The target is the intracellular sulfur oxidation protein: MSTLLLITSAPTSIHAWHALGLAQALKSKNEDFRVFFYQDGVQVANDFQWVPDDQRNLTHEWQKLSIRLPVCVSAALARGITDAENASRHQLSHHNLANNFELVGLGELADAVQSASRLLQF

The starting binder is an antibody Fv, numbered sequentially along each chain: VH: QVQLVQSGAEVKKPGASVKVSCKASGYTSKYDSIHWVRQAPGQGLEWMGRISYSPDGVKYAPRLQDRVTMTRDTSTSTVYMELSSLRSEDTAVYYCARQDDYDLDGLDVWGQGTTVTVSS VL: DVVMTQSPLSLPVTLGQPASISCKSSQSLQLGNIMTLLNWFQQRPGQSPRRLIYKVSNRASGVPDRFSGSGSGTDFTLKISRVEAEDVGVYYCMQELQFPLTFGQGTRLEIK

All structures and binding outcomes here are computed predictions, and none has been measured in an experiment.

## Mutant 1: H:30 and H:104

The mutations are K to F at position H:30 and L to I at position H:104 (H: and L: mark the binder's heavy and light chains, and target residues have no prefix). The pair is predicted to be damaging.

H:F30 still touches E85 but cannot form the lysine's salt bridge, while H:I104 keeps the contact with L106. The lost charge pair is the likelier cost. The starting design remains the template, the best design so far and the base for the next mutant.

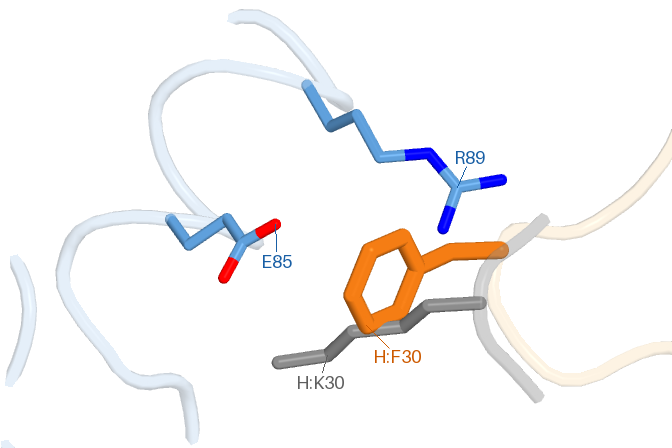
K to F at position H:30, with the old side chain in gray, the new one in orange, and target residues E85 and R89 in blue. Dashes in these pictures mark polar contacts in a single prediction; some don't hold up in repeat predictions, and the text doesn't count them.

## Mutant 2: H:27, H:31 and H:50

Combining Y to N at position H:27, Y to F at position H:31 and R to L at position H:50 gives a large predicted loss.

Each mutation removes a polar interaction. H:N27 hardly reaches R89, which the tyrosine hydrogen-bonds, H:F31 lacks the hydroxyl that bonds to N86, and H:L50 gives up a salt bridge with D111. H:K59 pairs with D111 instead, apparently without making up the difference.

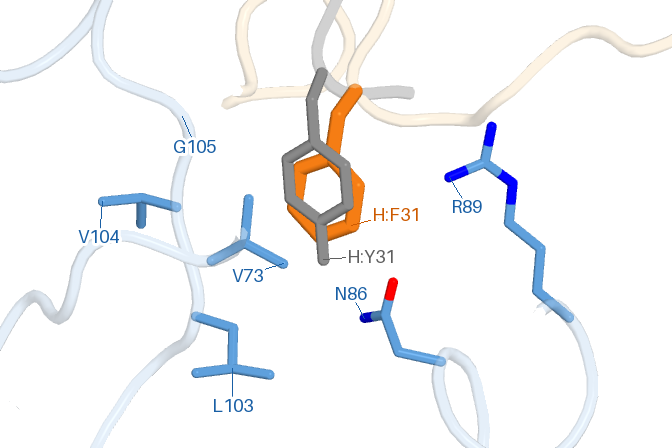
Y to F at position H:31, near target residues V73, N86, L103 and V104.

## Mutant 3: L:32 and L:98

With G to L at position L:32 and Q to L at position L:98, the design comes out ahead in the prediction and becomes the template.

Glycine only grazes the target, whereas L:L32 rests against L119, a hydrophobic pairing that may explain the gain. L:L98 lies against Q114, as the glutamine does. Elsewhere, H:P55 meets R68 and H:D56 forms a salt bridge with R34, while L:N33 loses its hydrogen bonds to Q121, so the benefit may not be purely local.

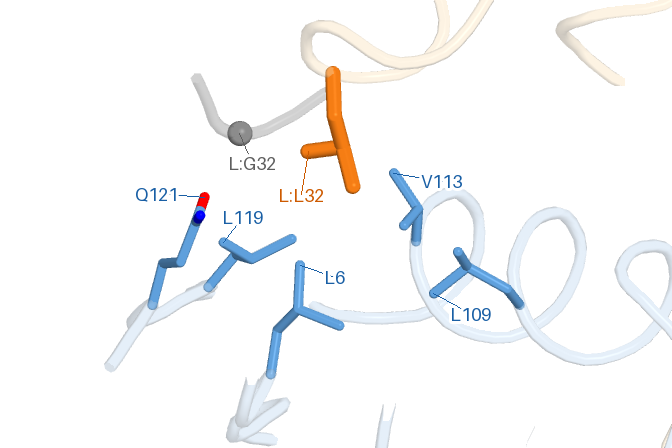
G to L at position L:32, with target residues L109, V113, L119 and Q121.

## Mutant 4: H:54, H:102 and L:31

This mutant carries S to G at position H:54, Y to E at position H:102 and L to F at position L:31. The set is predicted to be advantageous, and all three enter the template.

H:E102 keeps the tyrosine's contact with V73 and backbone hydrogen bond to L106, and its negative charge adds a salt bridge with R89. The broad ring of L:F31 covers L109 as well as A110 and V113, a nonpolar patch on a target helix. These additions plausibly outweigh losing the hydrogen bond from H:S54 to D111.

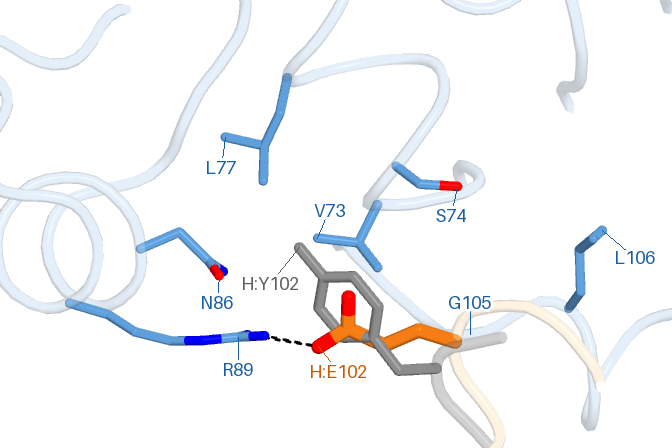
Y to E at position H:102, among target residues V73, S74, R89 and L106.

## Mutant 5: H:56 and L:31

Pairing D to G at position H:56 with F to L at position L:31 brings a predicted loss, so the template stands.

Glycine cannot keep the aspartate's salt bridge with R34, and neighboring H:P55 leaves R68 and E108. Removing a negative charge from beside D111 does not seem to compensate. Meanwhile, the smaller L:L31 holds on to V113 but lets go of L109 and A110.

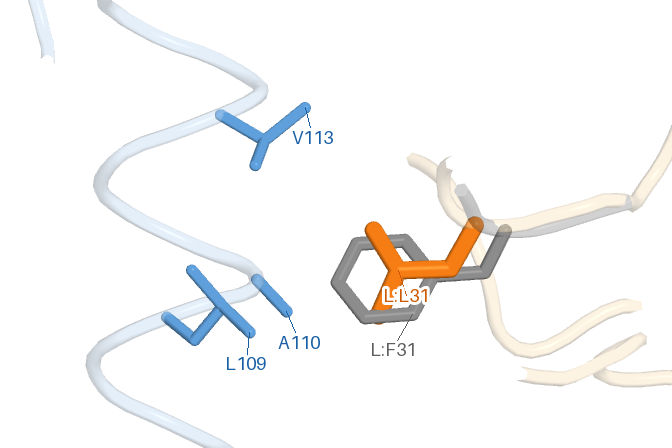
F to L at position L:31, beside target residues L109, A110 and V113.

## Mutant 6: H:56 and H:102

Here D to G at position H:56 accompanies E to I at position H:102, and the design comes out behind in the prediction.

H:I102 preserves the V73 contact and the backbone bond to L106, but has no charge to offer R89. H:G56 again forfeits the pairing with R34. Both target arginines lose an acidic partner, and either loss could account for the result.

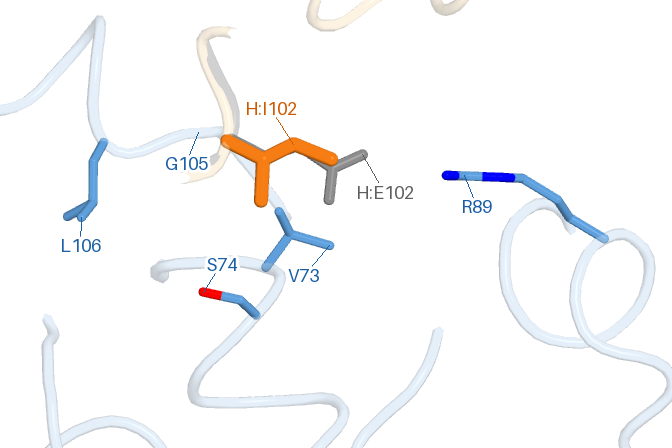
E to I at position H:102, with target residues V73, R89 and L106.

## Mutant 7: H:104 and L:99

Together, L to I at position H:104 and F to V at position L:99 are predicted to be highly damaging.

H:L104 spans L106, G107 and A110, while isoleucine, which branches closer to the backbone, reaches only L106. L:V99 retains the backbone hydrogen bond to Q114 but not the ring's packing there. H:Y31 also loses its hold on L103 and V104, suggesting that the disturbance spreads across the interface.

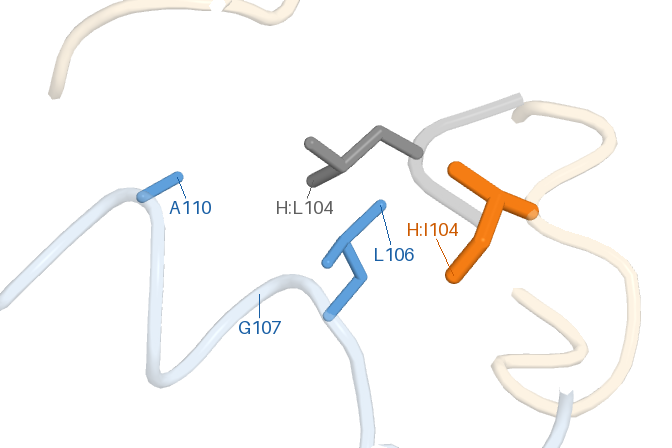
L to I at position H:104, next to target residues L106, G107 and A110.

## Mutant 8: H:50 and H:55

The mutations R to Y at position H:50 and P to M at position H:55 leave the design far behind in the prediction.

Neutral H:Y50 cannot replace the arginine's salt bridge with D111. Where proline sits against R68 and E108, H:M55 only skims the surface, and H:D56 parts from R34. The rigid proline may help hold this loop in a shape that suits the target.

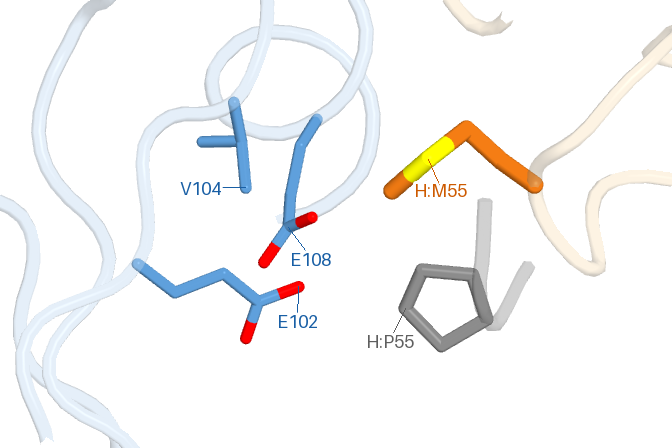
P to M at position H:55, with the old binder laid onto the new pose, near target residues E102, V104 and E108.

## Mutant 9: H:55 and H:104

A mutant with P to R at position H:55 and L to F at position H:104 shows a predicted loss.

H:R55 trades the proline's contacts for a salt bridge with D111 and a hydrogen bond to the G107 backbone. H:F104 touches the same residues as leucine. These contacts look reasonable and do not readily explain the outcome.

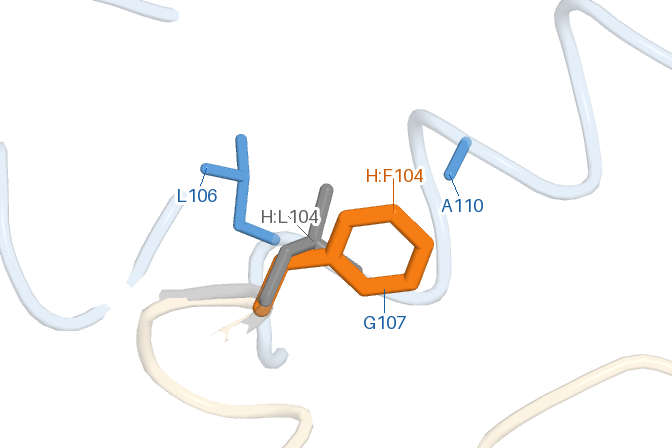
L to F at position H:104, alongside target residues L106, G107 and A110.

## Mutant 10: H:56, H:102 and H:105

This design combines D to G at position H:56, E to M at position H:102 and D to G at position H:105. The predicted loss is large.

H:M102 lies against V73 and S74, but the R89 salt bridge and the backbone bond to L106 disappear, as does the link from H:56 to R34. Neither residue at H:105 makes lasting contact with the target, though glycine might loosen the loop, since H:D103 and H:L104 also shed contacts.

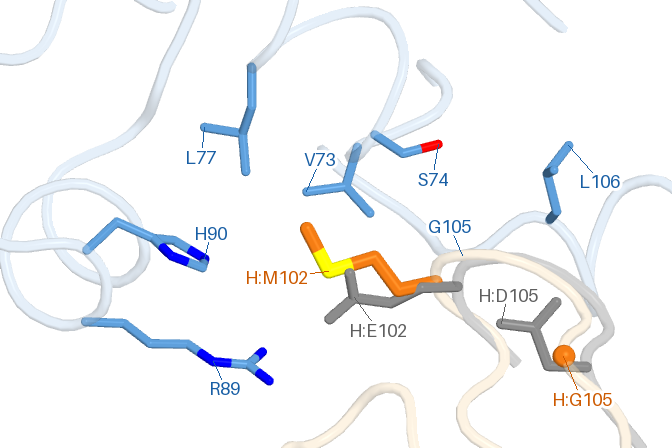
E to M at position H:102 and D to G at position H:105, with target residues V73, S74, R89 and L106.

## Mutant 11: H:27 and L:31

Introducing Y to E at position H:27 and F to Y at position L:31 is predicted to be severely damaging.

An acid might be expected to pair with R89, yet H:E27 loses the tyrosine's hold on it and finds no other partner. L:Y31 hydrogen-bonds to the backbone of L109 and A110 but no longer packs against A110. Burying a hydroxyl on this nonpolar patch may cost more than those bonds return.

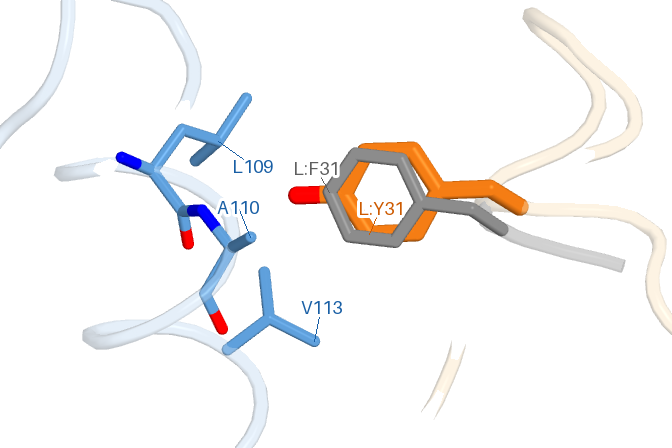
F to Y at position L:31, near target residues L109, A110 and V113.

## Mutant 12: H:52 and H:53

With S to L at position H:52 and Y to I at position H:53, the mutant falls behind the template in the prediction.

Neither position consistently touches the target, before or after. Nearby, however, H:P55 leaves R68 and E108, and H:D56 leaves R34. The effect is probably indirect, through the shape of the loop they share.

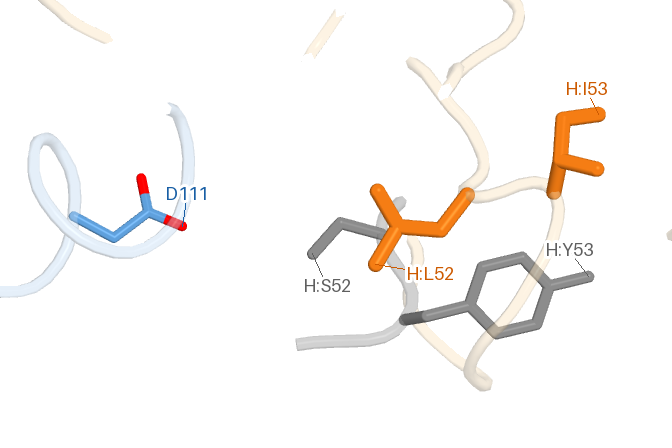
S to L at position H:52 and Y to I at position H:53, with target residue D111.

## Mutant 13: H:30, H:56 and L:32

The mutations are K to R at position H:30, D to S at position H:56 and L to W at position L:32. They produce a steep predicted loss.

H:R30 keeps the salt bridge with E85 and adds D83, while H:S56 exchanges the R34 pairing for a hydrogen bond to D111. In the template, L:L32 now sits on L109 and V113, but tryptophan lies against L119 and Q121 instead. It may be too bulky for the leucine's place.

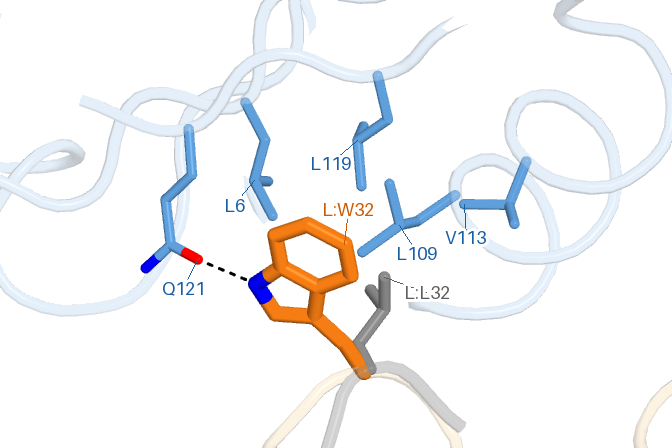
L to W at position L:32, among target residues L109, V113, L119 and Q121.

## Mutant 14: H:56 and L:98

Taken together, D to K at position H:56 and L to Q at position L:98 are predicted to be damaging.

Reversing the charge at H:56 ends the salt bridge with R34, and the lysine does not take up nearby D111 instead. H:P55 again comes away from R68 and E108. L:Q98 only brushes Q114, so losing the leucine's closer fit may also contribute.

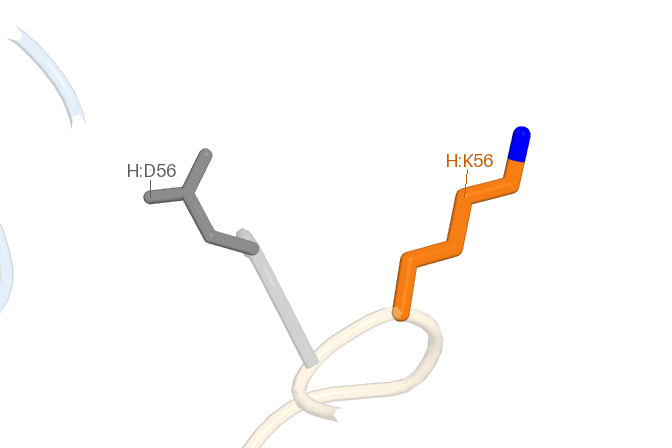
D to K at position H:56, with the old binder laid onto the new pose and no target residue close enough to draw.

## Mutant 15: L:30 and L:99

Pairing Q to L at position L:30 with F to T at position L:99 yields a predicted gain, and both join the template.

L:T99 keeps the backbone hydrogen bond to Q114 and replaces ring packing with a side-chain hydrogen bond, which the similarly shaped valine of mutant 7 cannot make. H:K59 also gains a salt bridge with D111. L:30 has no stable target contact in either form, so threonine is the likelier contributor, though it is not tested alone.

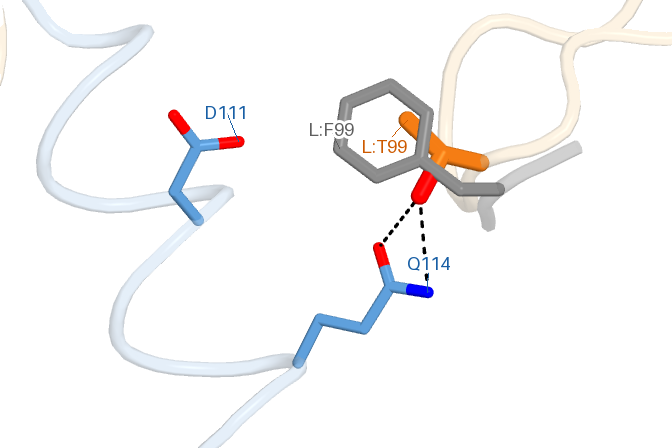
F to T at position L:99, beside target residues D111 and Q114.

## Mutant 16: H:56 and L:31

On the updated template, D to G at position H:56 and F to L at position L:31 come out behind in the prediction and are not kept.

As in mutant 5, H:G56 abandons R34, H:P55 loses R68 and E108, and L:L31 reaches only V113. The light-chain changes from mutant 15 do not appear to make up for this.

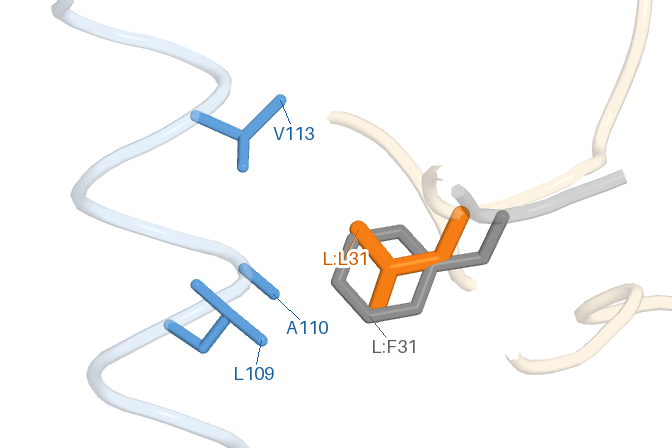
F to L at position L:31, with target residues L109, A110 and V113.

## What this target wants

The best design is mutant 15, which also carries the mutations of mutants 3 and 4 and finishes far ahead of the start in the prediction: VH: QVQLVQSGAEVKKPGASVKVSCKASGYTSKYDSIHWVRQAPGQGLEWMGRISYGPDGVKYAPRLQDRVTMTRDTSTSTVYMELSSLRSEDTAVYYCARQDDEDLDGLDVWGQGTTVTVSS VL: DVVMTQSPLSLPVTLGQPASISCKSSQSLLFLNIMTLLNWFQQRPGQSPRRLIYKVSNRASGVPDRFSGSGSGTDFTLKISRVEAEDVGVYYCMQELLTPLTFGQGTRLEIK

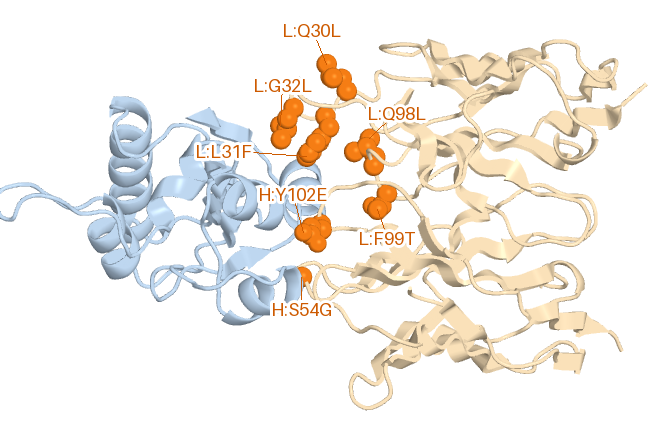
The whole final complex, with the target in pale blue, the binder in pale orange and the side chains that differ from the start as orange spheres.

Because mutations always come in groups here, single-position preferences are inferences. The predictions favor matching the target's charges: acids at H:56 and H:102 for R34 and R89, lysine at H:30 for E85, and basic residues at H:50 and H:59 for D111.

They also favor well-fitted nonpolar side chains, with L:F31 and L:L32 over L109 and V113, H:L104 on L106 and G107, and L:L98 against Q114. Hydroxyls suit H:Y31, which bonds to N86 and the L103 backbone, and L:T99, which bonds to Q114. Backbone hydrogen bonds from H:D101 and H:E102 tie their loop to L106.

The predictions argue against removing those charge pairs, replacing H:Y27 or H:L104, shrinking L:F31 or giving it a hydroxyl, and putting tryptophan at L:32. They also disfavor changes that pull H:P55 and H:D56 off the target, even at positions that make no contact themselves.